# Antibody variants against putative 2'-deoxynucleoside 5'-phosphate N-hydrolase 1

An arginine stands among glutamates on a helix of the target, putative 2'-deoxynucleoside 5'-phosphate N-hydrolase 1. The starting antibody Fv sits across this helix, with loops from both its heavy and light chains reaching the surrounding surface.

Target sequence: MNFYFAGAIRGGRDDAEIYRNIIEFLQSRGTVLTEHVGDETLLQEEQSLSEKEIYARDMRWLEEADLLIAEVSTPSLGVGYELAVAEKLNIPCLCLFRNNKNNSLSAMIAGNSFFKVIVYTSLKEVEKYISHSLQKFFDSKSQINPFS

Starting design: VH: QVQLVESGGGVVRPGRSLRLSCAASGFTISIRSMNWVRQAPGKGLEWVAYIKPFNGIKYYRDSVKGRFTISRDDSKNTLYLQMNSLRTEDTAVYYCARPLFPMPKNRQNPNDPEVWGLGTTVTVSS VL: DIVMTQSPLSLSVTPGEPASISCRSSQSLLGFGSSNVPDWYLQKPGHSPQLLIYLNTQRASGVPDRFSGSGSGTEYTLKISRVEAEDVGVYYCMQKLIGRLTFGQGTKLEIK

Folding the sequences together gives this model.
């Protein structure tokens, strides 16, 4: 199982712990192509790559992904772009949102029925939902959207 | 050790069918992207078909669309190419290939390289 | 359809000398939802193809650092800084847009 995790790198230092915990959970179930999103050391190593190299790599990763998991609580142009590409590629997308009264989810994500949006307050809620969805995905031999 | 072994090639007349098999060992075929690539005698490489992992979305070169079908049987860990309505221009060695899974250079797994089979020969002649 | 045109189609190189192979695409390799740069392959005589360079600039595991890729847009280059006898074979560039994978015609490299 290949996961593409999307999260806000530039605005996301406050979110880095949450991203790391979600990524560690996903790693117990398969490969996380974007594991660096939750790791400051790996993000610093990325600084040696040009913007074209990063784009090409991330698009190649997205093409190989089975499922996209996005943390969308902090707005990010990159996450929005990755979600649009995943929809074009027909890759099932789960969007995780912490509704903390000082933010709202963009209508471009919330209003698109291709994306499954889950509002959560604990990582246990996320882990339970994903575990159930993955069982559905395996049982269908990956023929259905496990988040629908 | 990862291996790909093609079979099912042979000599057939135009308009007939063949099914190529690619038996995979050392990895689970359904979790990886898989390709068929062909090479006509004395010619270069030509991509034929591609199947994505898990969801099984399939892509074909235009000249084989509607005639060839890529598929896999997860219980047998085997990739297939069903070739119908064969033409003389389909004569080639057919390779199956597992593409490299792209990772950052410092995390590239040297035990997970791109893998190609040795090929199986298809000859279409009257 | 994207056509990948390699130049030259044949090279004869003295060992220790550099070699350069160019690959031109008929249109930009930019594509929504796909990688926009080529991979490079070597097919040694009597063998299956092997990946040398992926994502234009990244060497596959075990590929010597005398091999390098560069370029952007429609023009791409594979360079060998010092050709060795083991480098003989046919070199291919390959583009990968979603649903459309295309190889160049190949460049045969021989030792003088």
């Amino acid at each position: 199982m290949n996961f593409y995790f999307a999260g806000a790198i530039r605005g996301g230092r406050d979110d880095a712990e949450i991203y790391r915990n979600i990524i560690e959970f996903l790693q117990s179930r398969g490969t996380v192509l974007t594991e660096h999103v939750g790791d400051e050391t790996l993000l610093q190593e990325e600084q040696s790559l040009s913007e074209k190299e990063i784009y090409a790599r991330d698009m190649r990763w997205l093409e190989e992904a089975d499922l996209l998991i996005a943390e969308v609580s902090t707005p990010s142009l990159g996450v929005g772009y990755e979600l649009a590409v995943a929809e074009k590629l027909n890759i099932p997308c789960l969007c995780l949102f912490r509704n903390n009264k000082n933010n709202s989810l963009s209508a471009m994500i919330a209003g698109n029925s291709f994306f499954k949006v889950i509002v959560y307050t604990s990582l246990k809620e996320v882990e339970k939902y994903i575990s159930h969805s993955l069982q559905k995905f395996f049982d269908s031999k990956s023929q259905i959207n496990p988040f629908s | 050790q990862v291996q790909l072994v093609e079979s099912g090639g042979g000599v057939v007349r135009p308009g007939r069918s063949l099914r190529l098999s690619c038996a995979a060992s050392g990895f689970t075929i359904s979790i990886r992207s898989m390709n068929w690539v062909r090479q006509a005698p004395g010619k270069g490489l030509e991509w034929v078909a591609y199947i994505k992992p898990f969801n099984g979305i399939k892509y074909y070169r235009d000249s084989v669309k509607g005639r060839f079908t890529i598929s896999r049987d997860d219980s047998k860990n085997t990739l297939y190419l069903q070739m119908n309505s064969l033409r003389t221009e389909d004569t080639a060695v057919y390779y199956c290939a597992r593409p490299l899974f792209p990772m950052p250079k410092n995390r590239q797994n040297p035990n997970d390289p791109e893998v190609w089979g040795l090929g199986t020969t298809v000859t279409v002649s009257s | 359809d994207i056509v990948m045109t390699q130049s030259p189609l044949s090279l004869s190189v003295t060992p220790g000398e550099p070699a350069s192979i160019s690959c031109r695409s008929s249109q930009s390799l930019l594509g929504f939802g796909s990688s926009n740069v080529p991979d490079w392959y070597l097919q040694k005589p009597g063998h299956s193809p092997q990946l040398l360079i992926y994502l234009n600039t990244q060497r596959a595991s075990g590929v010597p650092d005398r091999f390098s890729g560069s370029g952007s847009g429609t023009e791409y280059t594979l360079k060998i800084s010092r050709v060795e006898a083991e480098d003989v074979g046919v070199y291919y560039c390959m583009q990968k847009l979603i649903g459309r994978l295309t190889f160049g015609q190949g460049t045969k490299l021989e030792i003088k």

All structures and effects on binding are computed rather than measured. Antibody residues are labelled heavy or light and numbered sequentially along each chain.

## 1. Heavy Arg107 and light Val37

This step puts glutamate in place of heavy Arg107, a CDR-H3 residue salt-bridged to target Glu35, and leucine in place of light Val37, which rests on target Ala56 from CDR-L1. The variant scores below the start, which remains the running best. No reliable pose emerges. Repulsion from Glu35 is plausible, but the leucine may also contribute.

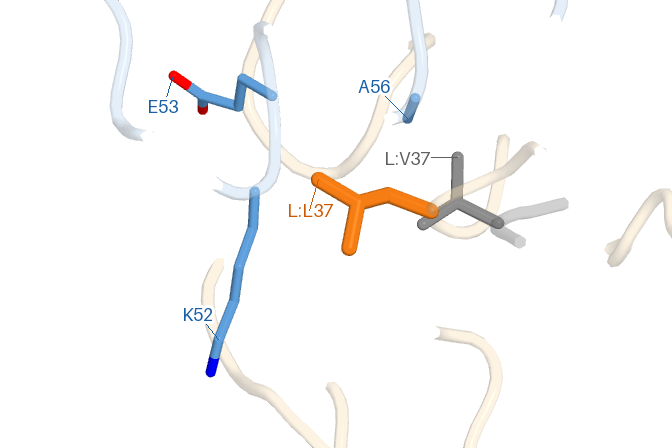
Leucine in place of light Val37 near target Lys52, Glu53 and Ala56, with the old side chain gray, the new one orange and target residues blue. Dashes in these pictures mark polar contacts in a single prediction; some don't hold up in repeat predictions, and the text doesn't count them.

## 2. Heavy Lys52

In CDR-H2, arginine goes in place of heavy Lys52, which hydrogen-bonds to the backbone of target Glu63. Predicted affinity increases sharply, and the variant becomes the running best.

The arginine bonds to the backbone of target Leu62, Glu63 and Ala65 and lies against Glu63, Leu89 and Ile91. Its broad, donor-rich guanidinium group probably suits the carbonyls exposed where the helix ends. Elsewhere, heavy Arg32 and the heavy Ser33 backbone engage target Glu64, and heavy Tyr50 bonds to target Glu63. Heavy Asn106 lets go of target Glu45, and light Lys96 loses its salt bridge to target Glu64.

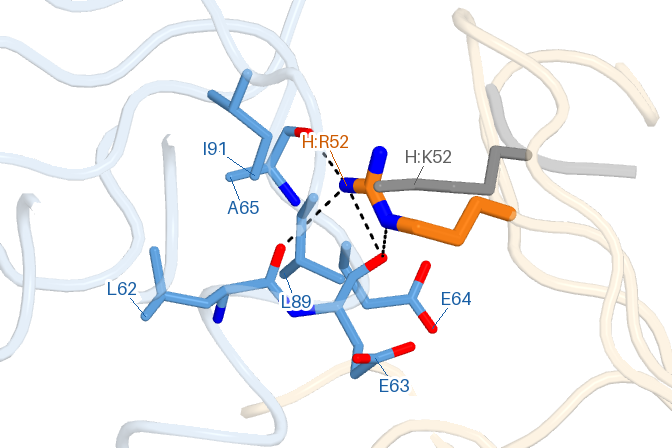
Arginine in place of heavy Lys52, with target Leu62 through Ala65, Leu89 and Ile91.

## 3. Heavy Asn106

The edit is serine in place of heavy Asn106, a CDR-H3 residue now without a steady partner. It underperforms the running best in silico and is set aside. Serine hydrogen-bonds to target Glu35 through both backbone and side chain, but heavy Tyr50, Phe54 and Phe101 lose packing against target Glu63, Asn2 and Thr31, respectively. Those losses may outweigh the local gain.

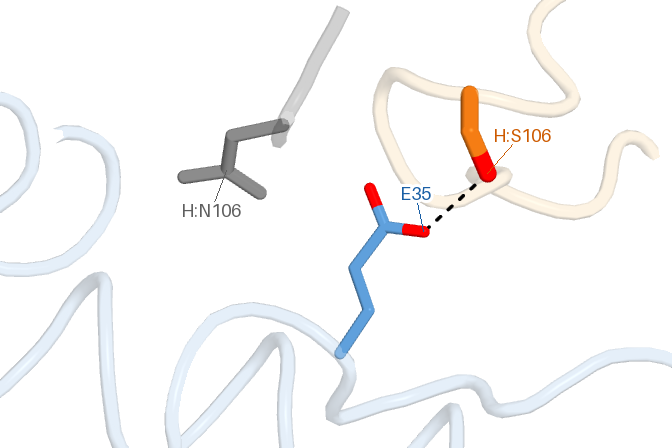
Serine in place of heavy Asn106 beside target Glu35, with the old binder laid onto the new pose.

## 4. Light Tyr54

Lysine goes in place of light Tyr54, a framework residue that only grazes target Arg60. The edit is predicted to destabilize the complex severely and is dropped. The variant cannot be placed with confidence. A positive charge beside Arg60 is a likely liability, and the lost ring may also have supported nearby loops.

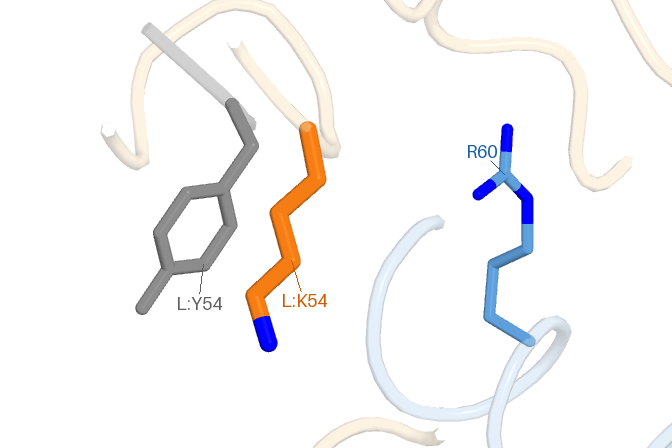
Lysine in place of light Tyr54, with target Arg60.

## 5. Heavy Pro102

Here glutamate stands in place of heavy Pro102, which leans on target Trp61 from CDR-H3. Predicted affinity decreases, so proline stays. The glutamate makes a backbone hydrogen bond to Trp61 but lacks the ring's packing, while heavy Phe54 and Phe101 slip off target Asn2 and Thr31. Proline probably supplies both a nonpolar surface and useful loop stiffness.

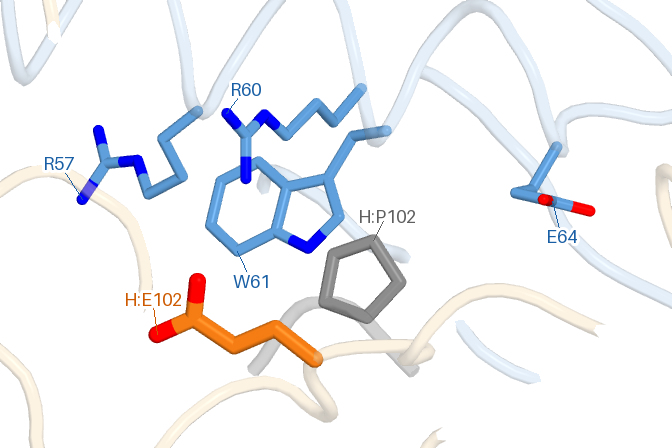
Glutamate in place of heavy Pro102, with target Arg57, Arg60, Trp61 and Glu64.

## 6. Heavy Ser33

This step tries tyrosine in place of heavy Ser33 in CDR-H1, whose backbone and hydroxyl both hydrogen-bond to target Glu64. The variant scores far below the running best and is discarded. Its pose is uncertain, but a large ring may simply not fit where serine approaches the helix so closely.

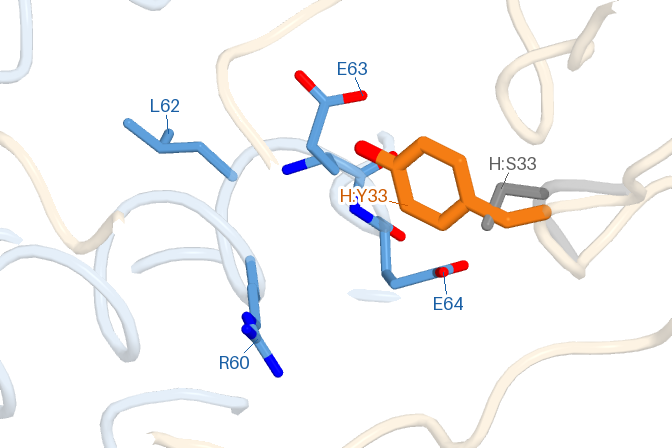
Tyrosine in place of heavy Ser33, laid onto the earlier design's pose, with target Arg60, Leu62, Glu63 and Glu64.

## 7. Light Val37 and Asp39

CDR-L1 receives isoleucine in place of light Val37, now against target Lys52 and Glu53, and lysine in place of light Asp39, the salt-bridge partner of target Arg60. Predicted affinity decreases steeply, and neither edit is kept. There is no trustworthy pose to inspect. Reversing the charge opposite Arg60 is the likelier cause, although the edits are not tested separately.

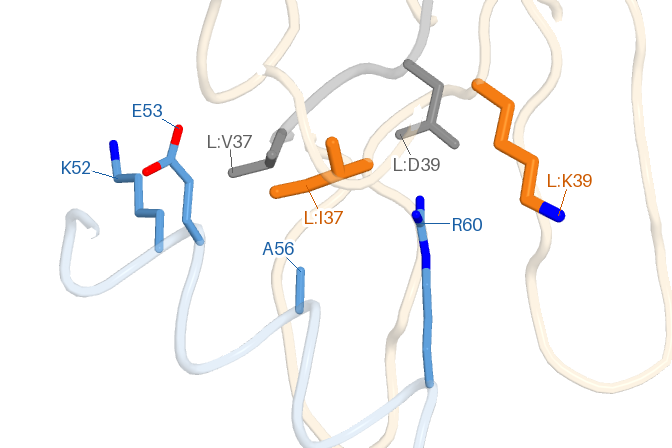
Isoleucine in place of light Val37 and lysine in place of light Asp39, with target Lys52, Glu53, Ala56 and Arg60.

## 8. Heavy Phe54 and Asn106

Serine goes in place of heavy Phe54, which covers target Asn2, Ala65 and Asp66 from CDR-H2, and also in place of the unengaged heavy Asn106. The pair outperforms the running best in silico, and both edits carry forward.

Heavy Ser54 hydrogen-bonds to target Asp66 and the heavy Ser106 backbone to target Glu35, while heavy Phe101 leaves target Thr31. Since Ser106 alone underperforms on the same background in step 3, the gain points to Ser54. A small hydroxyl likely suits this polar patch better than an aromatic ring.

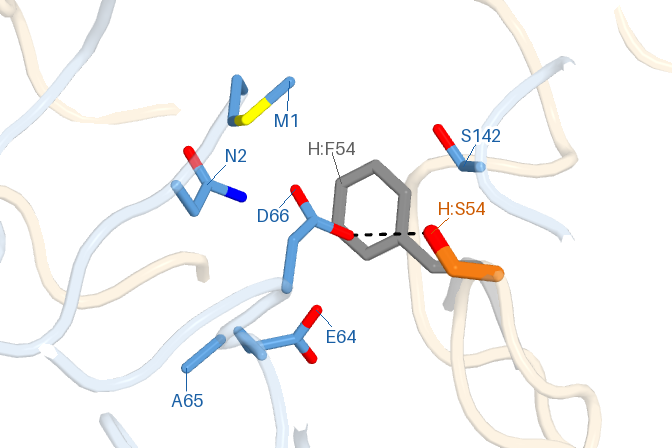
Serine in place of heavy Phe54, with target Met1, Asn2, Glu64, Ala65, Asp66 and Ser142.

## 9. Heavy Phe101

The edit is isoleucine in place of heavy Phe101, a CDR-H3 residue touching target Asn2, Leu33 and Glu64. It is predicted to stabilize the complex and joins the running best. Isoleucine gives up Asn2 but holds Leu33 and Glu64. Heavy Pro53 now meets target Glu63, and heavy Pro102 meets target Arg57, suggesting that the smaller hydrophobe lets the loops settle closer.

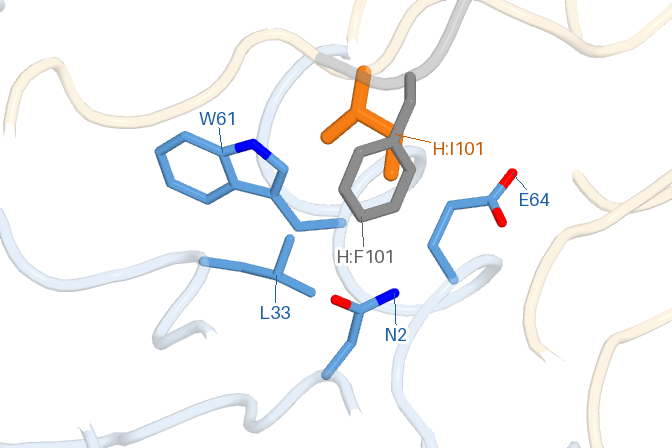
Isoleucine in place of heavy Phe101, with target Asn2, Leu33, Trp61 and Glu64.

## 10. Light Leu55

In CDR-L2, tyrosine goes in place of light Leu55, which nestles against target Ala56, Arg57 and Arg60. The variant underperforms in silico by a wide margin, and leucine is retained. Tyrosine touches the same residues and some contacts appear elsewhere, but light Val37 and Asn56 lose interactions with target Glu53, and heavy Pro53 leaves target Glu63. The longer side chain may shift the antibody's seat on the helix.

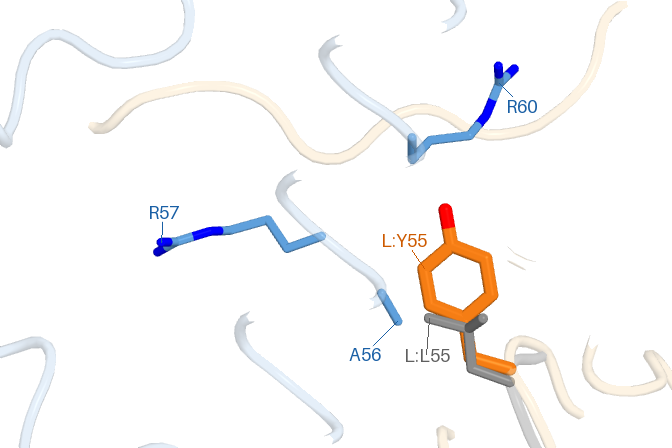
Tyrosine in place of light Leu55 near target Ala56, Arg57 and Arg60, with the old binder laid onto the new pose.

## 11. Heavy Asn55

This step puts tyrosine in place of heavy Asn55, which hydrogen-bonds from CDR-H2 to the backbone of target Leu89 and Asn90. Predicted affinity is essentially unchanged, and the running best stands. The ring spreads over target Asn90, Pro92 and Gln143 through Asn145, bonding to the Asn145 backbone. The asparagine's bonds disappear, however, as does the one from heavy Arg52 to target Leu62, so gains and losses seem to cancel.

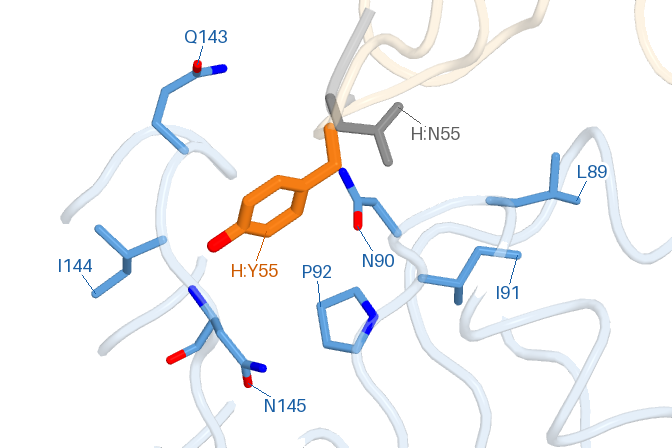
Tyrosine in place of heavy Asn55, with target Leu89 through Pro92 and Gln143 through Asn145.

## 12. Light Phe32

Isoleucine goes in place of light Phe32, a CDR-L1 residue lying on target Val85, Lys88 and Leu89. The variant scores about level with the running best and is not adopted. Isoleucine reaches Val85 and Lys88 but misses Leu89. A new hydrogen bond from the light Gly33 backbone to target Tyr55 may compensate.

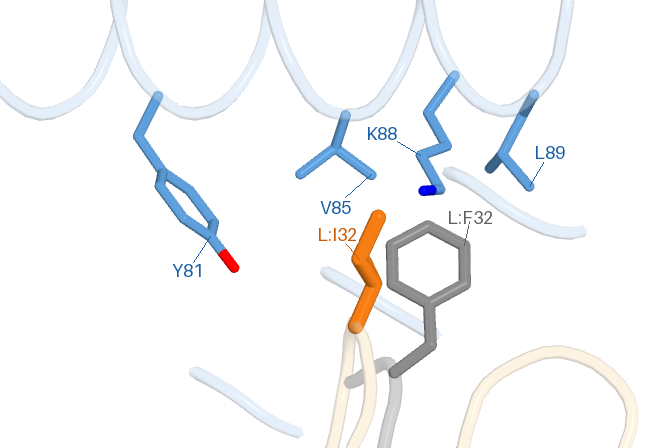
Isoleucine in place of light Phe32, with target Tyr81, Val85, Lys88 and Leu89.

## 13. Heavy Tyr50 and light Phe32

The edits are aspartate in place of heavy Tyr50, which touches and hydrogen-bonds to target Glu63 from CDR-H2, and tryptophan in place of light Phe32, over target Val85, Lys88 and Leu89. Together they are predicted to destabilize the complex greatly, and both are dropped.

The aspartate brings a negative charge close to Glu63, and the tryptophan misses Leu89. Heavy Arg52 also loses its hold on target Ala65 and Ile91, although heavy Arg107 gains contacts. Repulsion between the acids is a reasonable explanation, but neither edit is isolated.

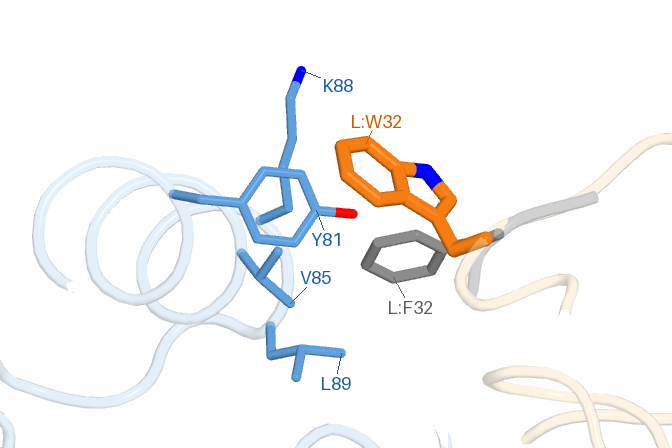
Tryptophan in place of light Phe32, with target Tyr81, Val85, Lys88 and Leu89.

## 14. Light Phe32 and Asp39

Tryptophan in place of light Phe32, on the same patch, now comes with glutamine in place of light Asp39, which pairs with target Arg60. The variant scores below the running best and is set aside. Tryptophan again reaches only target Val85 and Lys88, glutamine finds no lasting partner, and light Lys96 parts from Arg60. New packing on target Ala56 apparently cannot replace the salt bridge, though the tryptophan may share the blame.

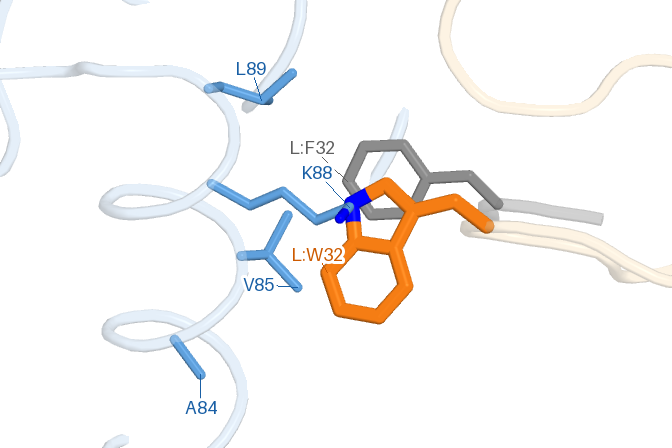
Tryptophan in place of light Phe32, with target Ala84, Val85, Lys88 and Leu89.

## 15. Heavy Ile31

In CDR-H1, serine goes in place of heavy Ile31, which brushes target Met1, Asn2 and Glu64. Predicted affinity increases, making this the running best. Serine only skims Asn2, so the contacts do not explain the gain. A small polar residue may be easier to accommodate at this edge.

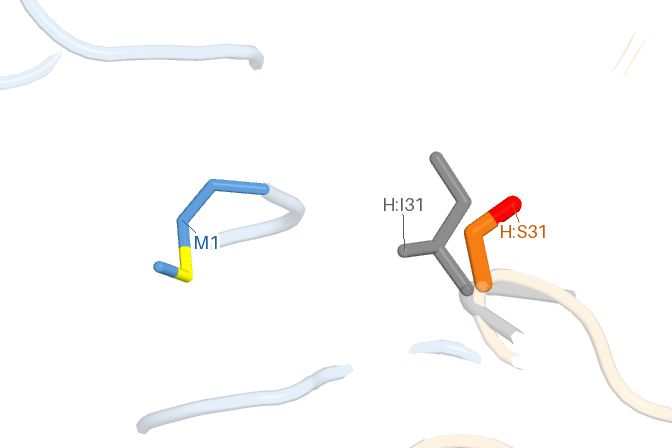
Serine in place of heavy Ile31, with target Met1.

## 16. Light Gly33

This step puts leucine in place of light Gly33, a CDR-L1 residue in faint contact with target Tyr55 and Met59. The variant underperforms in silico, so glycine remains. Leucine reaches target Met59, Tyr81 and Val85, but heavy Tyr50 loses its hydrogen bond to target Glu63 and heavy Arg52 comes off target Leu89. Added bulk under the light chain may disturb the heavy chain's fit.

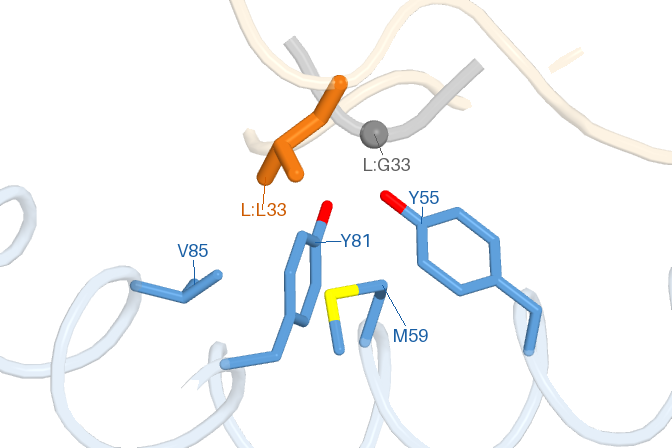
Leucine in place of light Gly33, with target Tyr55, Met59, Tyr81 and Val85.

## The resulting design

The overall best is the variant from step 15, which scores far above the start and has a confidently predicted interface. It carries arginine in place of heavy Lys52, isoleucine in place of heavy Phe101, and serine in place of heavy Ile31, Phe54 and Asn106. The light chain is unchanged.

Final design: VH: QVQLVESGGGVVRPGRSLRLSCAASGFTISSRSMNWVRQAPGKGLEWVAYIRPSNGIKYYRDSVKGRFTISRDDSKNTLYLQMNSLRTEDTAVYYCARPLIPMPKSRQNPNDPEVWGLGTTVTVSS VL: DIVMTQSPLSLSVTPGEPASISCRSSQSLLGFGSSNVPDWYLQKPGHSPQLLIYLNTQRASGVPDRFSGSGSGTEYTLKISRVEAEDVGVYYCMQKLIGRLTFGQGTKLEIK

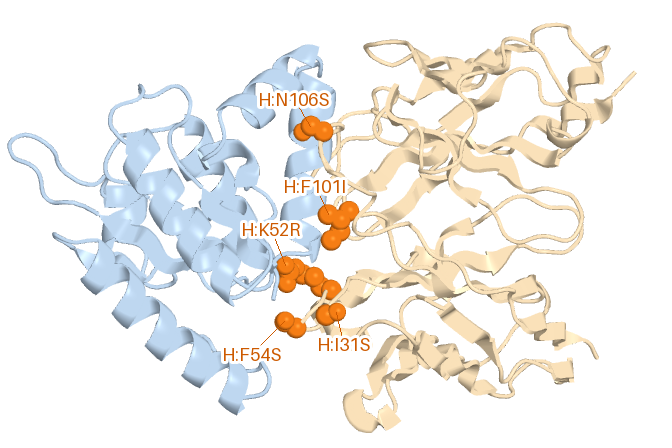
The whole final complex, with the target pale blue, the binder pale orange and side chains that differ from the start as orange spheres.

## What this target wants from a binder

The predictions favor hydrogen-bond donors around the acidic end of the target helix. Arginine at heavy 52, reaching the target backbone there, gives the largest modelled gain. Around it, heavy Tyr50 serves target Glu63, heavy Arg32 and Ser33 serve target Glu64, and heavy Ser54 serves target Asp66. Opposite charges also appear favored, with light Asp39 facing target Arg60 and heavy Arg107 facing target Glu35, although that evidence comes from paired edits.

For packing along the helix, the predictions prefer compact nonpolar side chains: isoleucine at heavy 101, proline at heavy 102 and leucine at light 55. The patch around target Val85 accepts phenylalanine or isoleucine at light 32 about equally, and the edge at heavy 31 does better with serine than isoleucine.

The computed results argue against a positive charge near target Arg60, acids facing target Glu35 or Glu63, and added bulk at heavy 33, light 33 or light 55. Extra local contacts are no assurance of higher predicted affinity, particularly when they cost the CDR-H2 contacts around target Glu63.